# Nanobody substitutions against a thiamin-binding domain

The target is the thiamin pyrophosphokinase thiamin-binding domain-containing protein from Candidatus Atribacteria bacterium 4572_76.

Target sequence: MTAFIKEPGLEMGIIEREKIFFRKIGAGLSLIPLDEKVSGVTITGCKYSLEAGSLLRYKTRGISNIIEQEKAVITVENGLLSYVLNNDISSSTIPD

Starting nanobody (VHH) binder, numbered sequentially along the chain: QVQLQESGGGLVQAGDSLRLSCTTSGSTSNIFLIGWFRQAPGEEREFGASIWIDGSTYYADSVKGRFTISRDNAKNTVYLQMNSLKAEDTAVYYCAAWGFSPRNPHDILDYWGQGTQVTVSS

Co-folded model of the target and the binder:
């Protein structure tokens, strides 16, 4: 099997309904709406929480979210949401 | 900066095929996601297809089975092969890219092309 090759500590994917992260305290978590508006978004276990809110495809709110609990949960009611998780950013091989 | 240039749009008849190209230039090493979106007059810009740095692809239901996204890394180009075109595919097609900010590597930046018109007539 030719496996997907990605940088250590970097994960990416799609959230259609729910994504749960375990044991990722300290990881950076970025959410990227692929639809213009993604609604019913709930974020728990992260520095910045959200309950049934909306994400627009681009926002200028500053830095990404950070996972702060052993279990972090993202749920989505409508729309296609993607994520980038980076939990190994102290390495000298981090892309600049 | 990253610059995106779409090409390949035009006027075609229903049932025809058309291939769009999205060429990326500039500081492209941090790009991890490229996608195609489309906007018909009076409509919101709609997701069509995406391709990720790991080669994974995702499609909107409205184009699944008819459109194929692919990437040629040597040419810094992403293609959208559109087969069995229908009148409802008429739209301006936009290429977009997402990448890590070189100034703040935890930030995500998005870049958009100017769009290319695809018109499908009977």
């Amino acid at each position: 099997m030719t496996a997907f090759i990605k940088e250590p500590g970097l994960e990416m994917g799609i959230i259609e309904r729910e994504k749960i992260f375990f044991r990722k305290i300290g990881a950076g978590l970025s959410l990227i709406p692929l639809d213009e508006k993604v609604s019913g978004v709930t974020i728990t276990g992260c520095k910045y929480s959200l309950e049934a809110g909306s994400l627009l495809r681009y926002k200028t709110r500053g830095i990404s979210n950070i996972i702060e609990q052993e279990k972090a949960v993202i749920t989505v009611e409508n729309g296609l949401l993607s994520y980038v998780l980076n939990n190994d950013i102290s390495s000298s091989t981090i892309p600049d | 900066q990253v610059q995106l240039q779409e090409s390949g749009g035009g006027l075609v008849q229903a049932g025809d095929s058309l291939r769009l190209s999205c060429t990326t230039s500039g500081s492209t090493s941090n790009i991890f996601l490229i996608g195609w979106f489309r906007q018909a007059p009076g409509e919101e810009r709609e997701f069509g297809a995406s391709i990720w740095i790991d080669g994974s692809t995702y499609y909107a239901d409205s184009v699944k089975g008819r459109f194929t996204i692919s990437r040629d890394n040597a040419k810094n180009t992403v293609y959208l092969q559109m087969n069995s075109l229908k009148a409802e595919d008429t739209a301006v097609y936009y290429c977009a890219a997402w990448g890590f900010s070189p100034r703040n590597p935890h930030d995500i930046l998005d870049y958009w092309g100017q769009g290319t018109q695809v018109t499908v007539s009977s």

All structures and binding outcomes here are computed predictions, and none has been measured.

## The CDRs facing the target's strands

What does F32A do to affinity for the target? It leaves predicted affinity about the same, so the starting design remains the parent sequence. In CDR1, F32 rests against target M12, I32 and V84, while alanine only grazes M12 and V84. The ring sits on a hydrophobic patch but appears dispensable here.

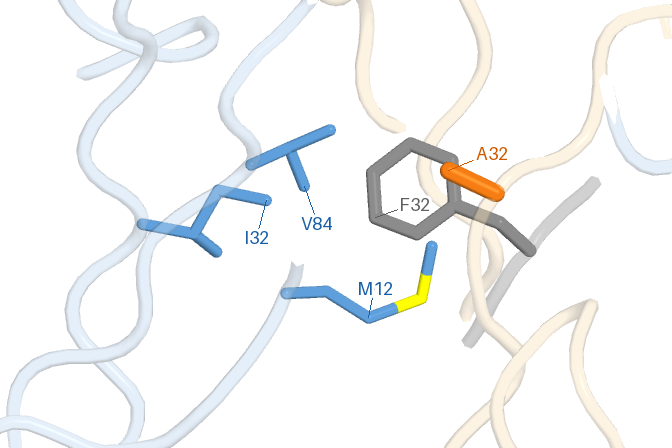
F32A beside target M12, I32 and V84, with the old side chain gray, the new one orange and target residues blue. Only one of the repeated predictions is pictured each time, with dashes for its possible hydrogen bonds; the text follows the consensus of the predictions, so the two can differ.

How does D110P change affinity? Probably very little, and it is not kept. This CDR3 aspartate has no persistent contact with the target. Proline leans against target R61, but that brings no evident benefit.

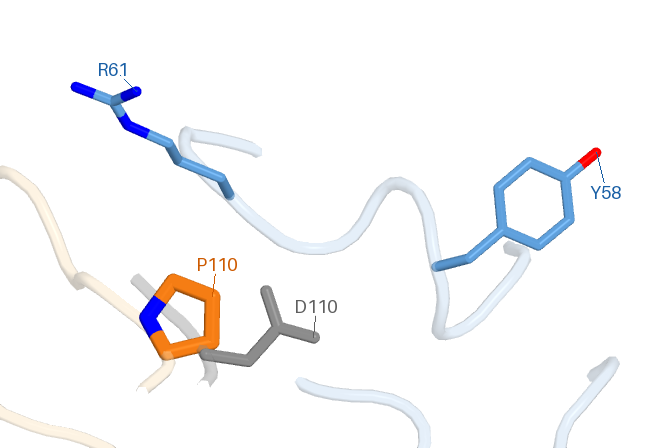
D110P with target Y58 and R61.

Should the S50R+P105R mutant bind worse than the parent sequence? Yes, it is predicted to, and it is dropped. S50 in CDR2 only brushes target L34, and P105 in CDR3 makes no lasting contact. The mutant has no reliably modelled pose. Two long, charged side chains may be hard to accommodate, but neither can be blamed individually.

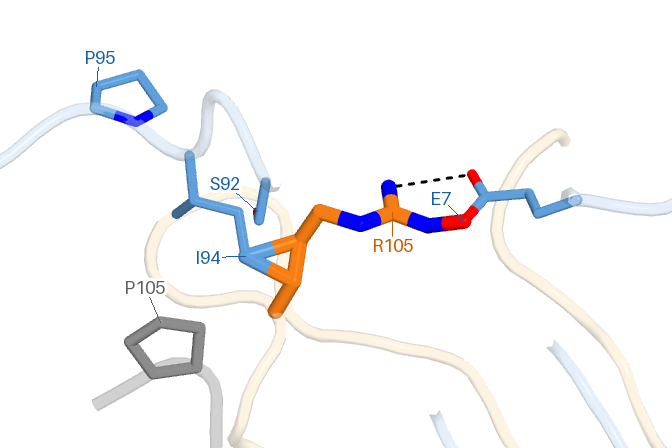
The P105R substitution of S50R+P105R, with target E7, S92, I94 and P95.

What does L33I do to affinity? It lowers predicted affinity, so leucine stays. This CDR1 residue trades a glancing contact with target L34 for equally faint ones with I32 and S82, and binder W52 gains contact with target G13. These small differences do not explain the loss.

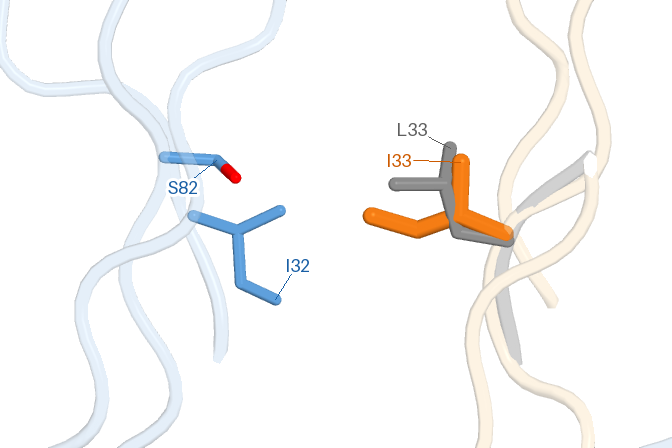
L33I with target I32 and S82, the old binder laid onto the new pose.

How does F100R change affinity? It probably lowers it, and the parent sequence stands. F100 in CDR3 lies against target L10 and V84. Arginine keeps L10 but loses V84, although binder L109 picks up target R61. A charged side chain is likely a poor replacement for a ring on this nonpolar surface.

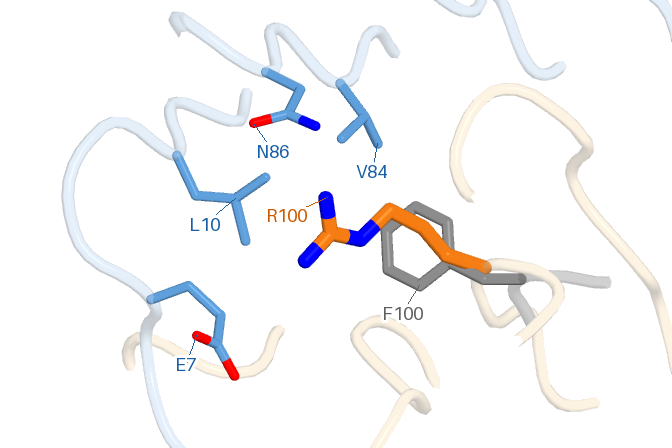
F100R with target E7, L10, V84 and N86.

## Along the CDR1 and CDR3 loops

Is N30I expected to bind worse than the parent sequence? No, about the same, and it is not carried forward. Neither asparagine nor isoleucine holds a contact from this CDR1 position. The pose moves and binder D107 meets target G62, without apparent advantage.

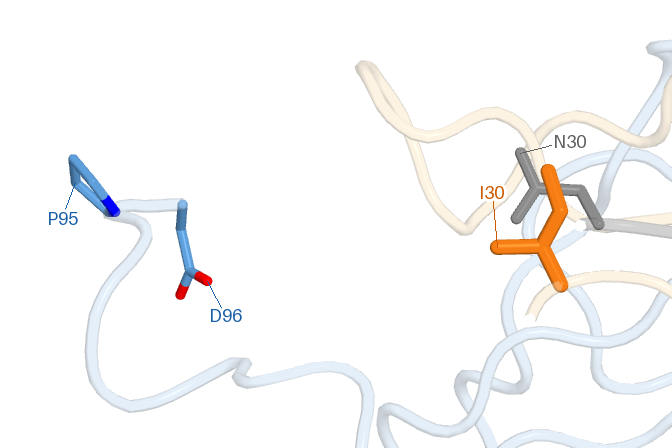
N30I with target P95 and D96.

What does H106M do to affinity? It leaves predicted affinity essentially unchanged, so histidine stays. H106 in CDR3 touches target I89 and hydrogen-bonds through its backbone to S64. Methionine preserves both in a shifted pose and also reaches target G28. A backbone bond needs no particular side chain, which may explain the tolerance.

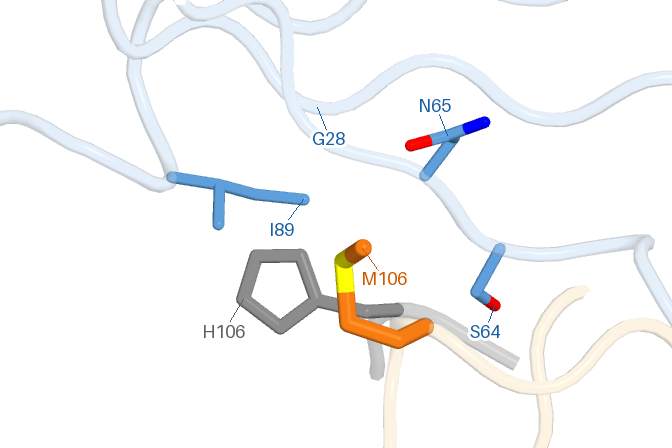
H106M with target G28, S64, N65 and I89.

How does S101W change affinity? Probably hardly at all, and it is set aside. Neither serine nor the much larger tryptophan engages the target from this part of CDR3. Binder F32 loses its contact with target M12, at no evident cost.

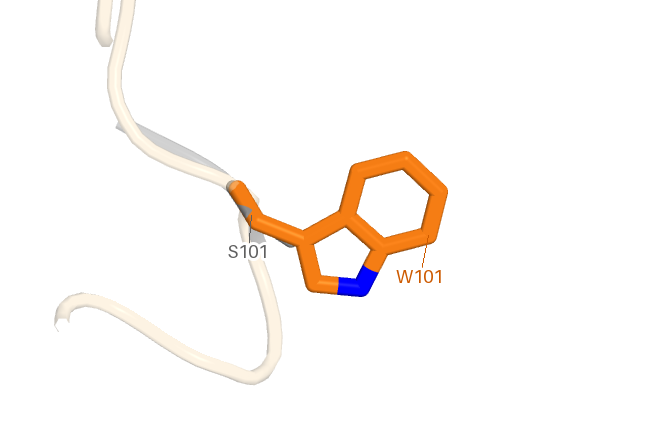
S101W, the old binder laid onto the new pose, with no target residue close enough to draw.

Should P102N bind worse than the parent sequence? No, it is predicted to bind about equally, and proline stays. Neither residue makes a stable target contact at this CDR3 position, and the loop does not seem to depend on proline's rigidity.

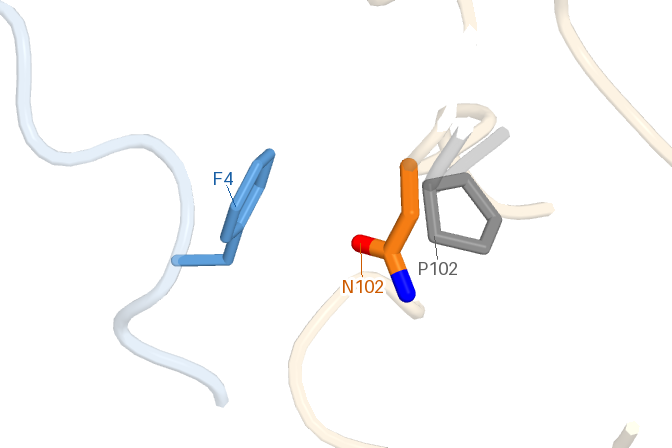
P102N with target F4, the old binder laid onto the new pose.

## CDR2 and the base of CDR3

What does D54N do to affinity? It raises predicted affinity, and this mutant becomes the parent sequence. The CDR2 aspartate lies against target F4, whereas asparagine lies against M12 in a shifted pose, and binder F32 loses M12. The substitution removes a charge with little change in size, which plausibly suits these hydrophobic neighbors.

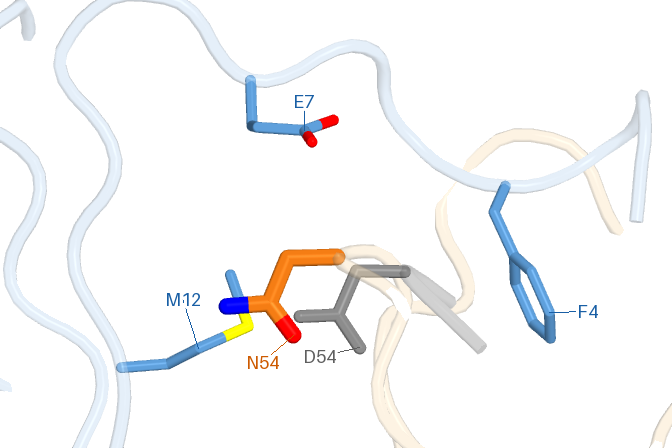
D54N with target F4, E7 and M12.

How does D110Q change affinity? It probably raises it, and it joins D54N in the parent sequence. Aspartate only skims target R61, while the longer, neutral glutamine hydrogen-bonds to the backbone of target R57 and rests on T60. Its amide can donate a hydrogen bond, which neither aspartate nor the earlier proline can, and that may be the advantage.

The pose also moves, so other contacts could contribute. Binder F32 and F100 gain target M12, and N54 gains I5. Binder F37 loses target L34, and I53 loses F4 and M12.

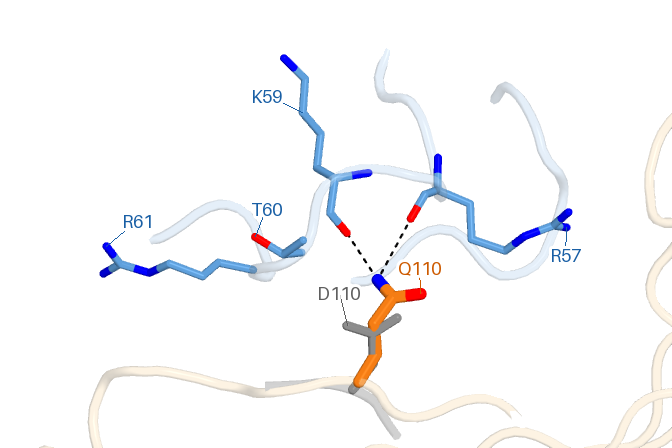
D110Q with target R57, K59, T60 and R61.

Is the F32S+Y58S mutant expected to bind worse than the parent sequence? Yes, far worse, and it is discarded. Binder F32 covers target M12, I32 and V84. Binder Y58, in CDR2, contacts target F4, E16 and L80 and hydrogen-bonds to E16. With both rings replaced by serine, no dependable pose emerges. The earlier tolerance of F32A casts suspicion on Y58S, but this pair cannot separate the two effects.

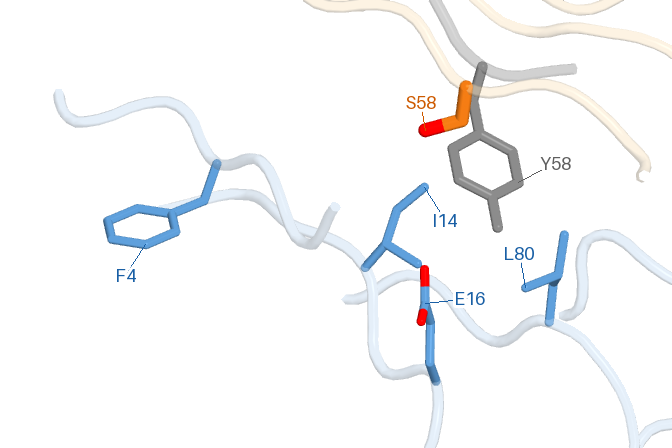
The Y58S substitution of F32S+Y58S, with target F4, I14, E16 and L80.

What does L109Y do to affinity? It lowers predicted affinity, so leucine is retained. Neither side chain keeps a target contact at this CDR3 position, so direct contacts do not account for the result. The pose shifts, perhaps because the larger ring disturbs the loop.

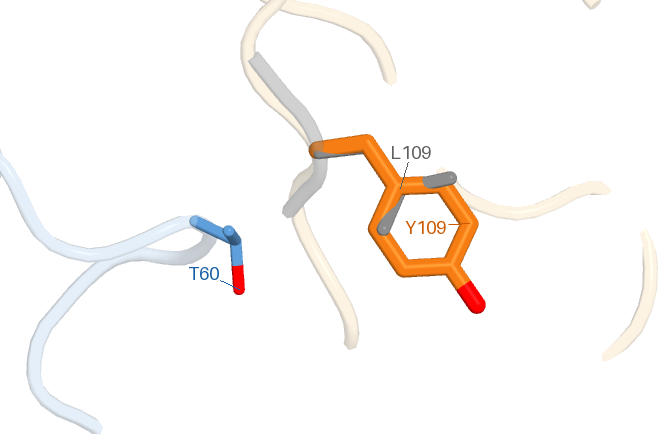
L109Y with target T60.

How does Q110H change affinity? It probably lowers it, and glutamine stays. Histidine still touches target T60 and adds K59, but its hydrogen bond goes to the backbone of K59 instead of R57. The position seems to favor glutamine's particular reach and geometry over just any hydrogen-bonding group.

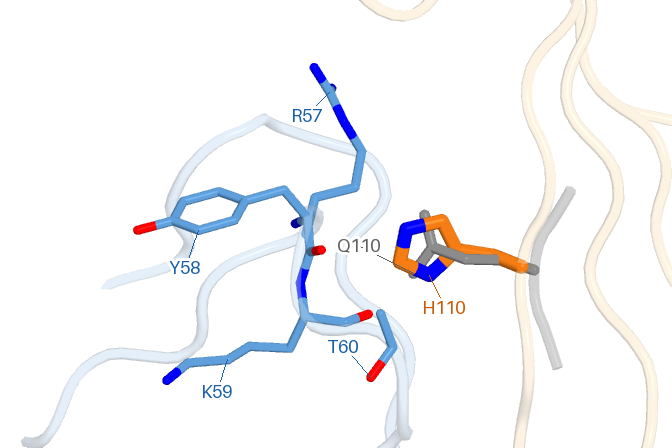
Q110H with target R57, Y58, K59 and T60.

## The target's N-terminal segment and its R57–S64 loop

Should I53F bind worse than the parent sequence? No, it is predicted to bind better, and it is carried forward with D54N+D110Q. Isoleucine in CDR2 scarcely reaches target I5, whereas phenylalanine nestles among F4, I5, L10, E11 and M12. The broad ring likely fills this mostly hydrophobic site more completely.

As the pose adjusts, binder I31 and I34 meet target F4, and I31 forms a backbone-to-backbone hydrogen bond with target I5. These gains appear to outweigh the loss of binder F32's contact with M12, N54's contact with I5 and Y58's hydrogen bond to E16.

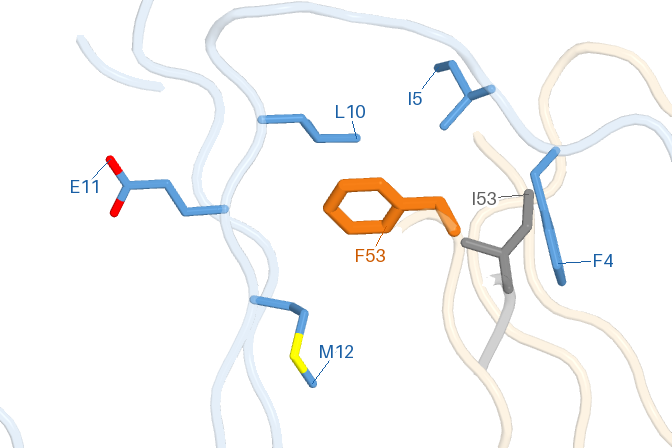
I53F with target F4, I5, L10, E11 and M12.

What does D107L do to affinity? It lowers predicted affinity and is not kept. The CDR3 aspartate hydrogen-bonds to the backbone of target G62. Leucine's side chain cannot do so and lies against R61 instead.

The pose shifts, and binder I31 and I34 lose their hold on the target's N-terminal segment. Binder F32 regains target M12, W52 meets F4, and the backbone of R45 bonds to E36, but these apparently do not compensate. D107 may help position the whole binder.

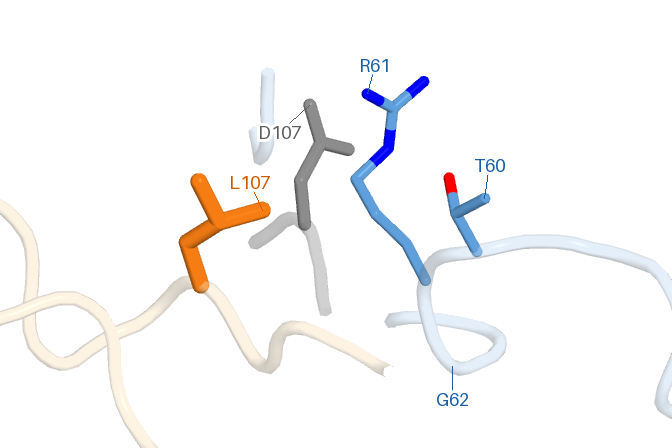
D107L with target T60, R61 and G62.

How does S101D+I108R change affinity? It probably raises it, and both substitutions enter the parent sequence. In CDR3, position 101 remains out of steady contact. I108 lies against target S30, I32 and I63 and shares a backbone-to-backbone hydrogen bond with T60. Arginine keeps that bond and the I63 contact, gives up I32, and hydrogen-bonds to S30.

Elsewhere, binder T28 bonds to the backbone of target T2, and binder Y58 recovers its bond to E16. Arginine's long stem and polar tip seem suited to this mixed surface, but neither substitution is tested alone, so the credit belongs to the pair.

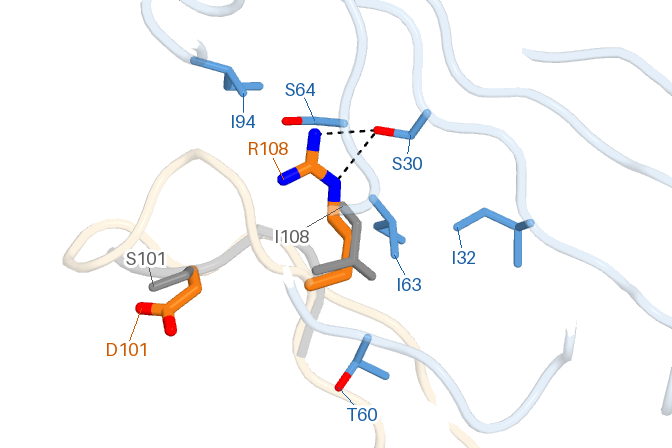
S101D+I108R with target S30, I32, T60, I63, S64 and I94.

Is Q110D expected to bind worse than the parent sequence? Yes, much worse, so glutamine remains. Restoring aspartate creates a salt bridge with target R61 but sacrifices the hydrogen bond to R57's backbone and the contact with T60.

Binder Y58 loses target L80 and its bond to E16, and P105 loses its backbone bond to S64. In exchange, Y58 meets target M12, and R108 bonds to the backbones of L31 and T60. The salt bridge looks like a poor trade for the arrangement that glutamine supports.

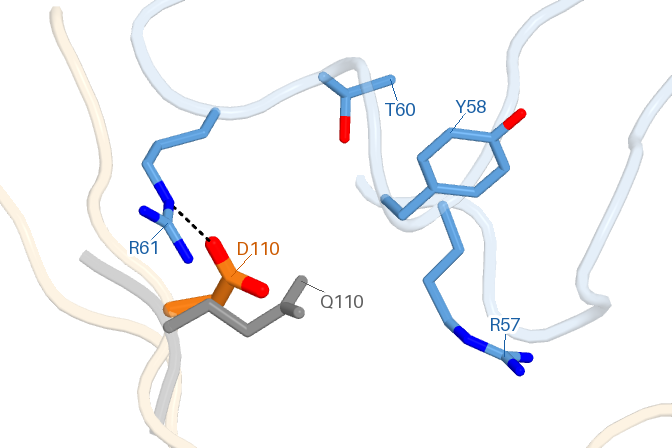
Q110D with target R57, Y58, T60 and R61.

What does Y58D do to affinity? It lowers predicted affinity sharply, and tyrosine stays. Binder Y58 lies against target I14 and L80 and hydrogen-bonds to E16, while the mutant yields no trustworthy pose. Aspartate removes the ring and would put a negative charge near E16. Since the mutant containing Y58S also fares badly, and I53F gains despite losing the E16 bond, the ring's packing may be the more important feature.

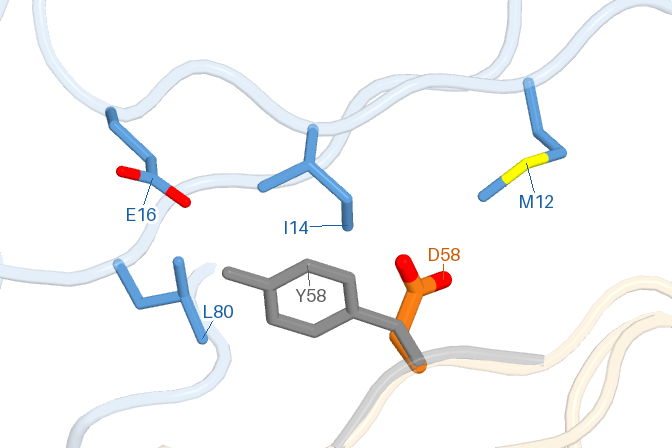
Y58D with target M12, I14, E16 and L80, the mutant laid onto the earlier design's pose.

## The assembled interface

The best design overall carries I53F+D54N+S101D+I108R+D110Q. It is predicted to bind far better than the starting nanobody, with a confidently modelled interface.

Final sequence: QVQLQESGGGLVQAGDSLRLSCTTSGSTSNIFLIGWFRQAPGEEREFGASIWFNGSTYYADSVKGRFTISRDNAKNTVYLQMNSLKAEDTAVYYCAAWGFDPRNPHDRLQYWGQGTQVTVSS

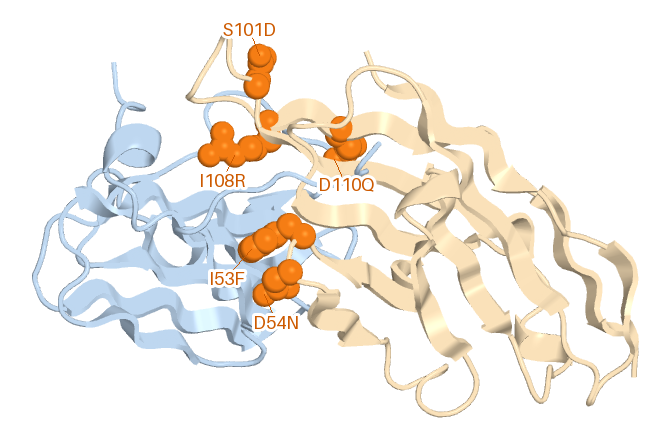
The whole final complex, with the target pale blue, the binder pale orange and side chains that differ from the start as orange spheres.

What does this target want from a binder? On its hydrophobic surface, the predictions favor aromatic side chains: binder F53 among target F4, I5, L10 and M12, binder F100 against L10 and V84, and binder Y58 over I14 and L80. Beside F53, they prefer neutral asparagine to aspartate at position 54. Binder F37, F47, W52 and W98 also line the interface, though their importance is untested.

Along the target's R57–S64 loop, the predictions favor well-placed hydrogen bonds to the backbone, with binder Q110 reaching R57 and D107 reaching G62. Arginine at binder position 108, bonding to target S30, is favored in combination with D101.

The predictions argue against aspartate at binder position 58, arginine at 100, leucine at 107, and histidine or aspartate at 110, even when aspartate forms a salt bridge. They also disfavor S50R+P105R and F32S+Y58S, along with L33I and L109Y, although those last two positions make little direct contact. The single substitutions tried at binder positions 30, 32, 101, 102 and 106 are tolerated but offer no predicted gain.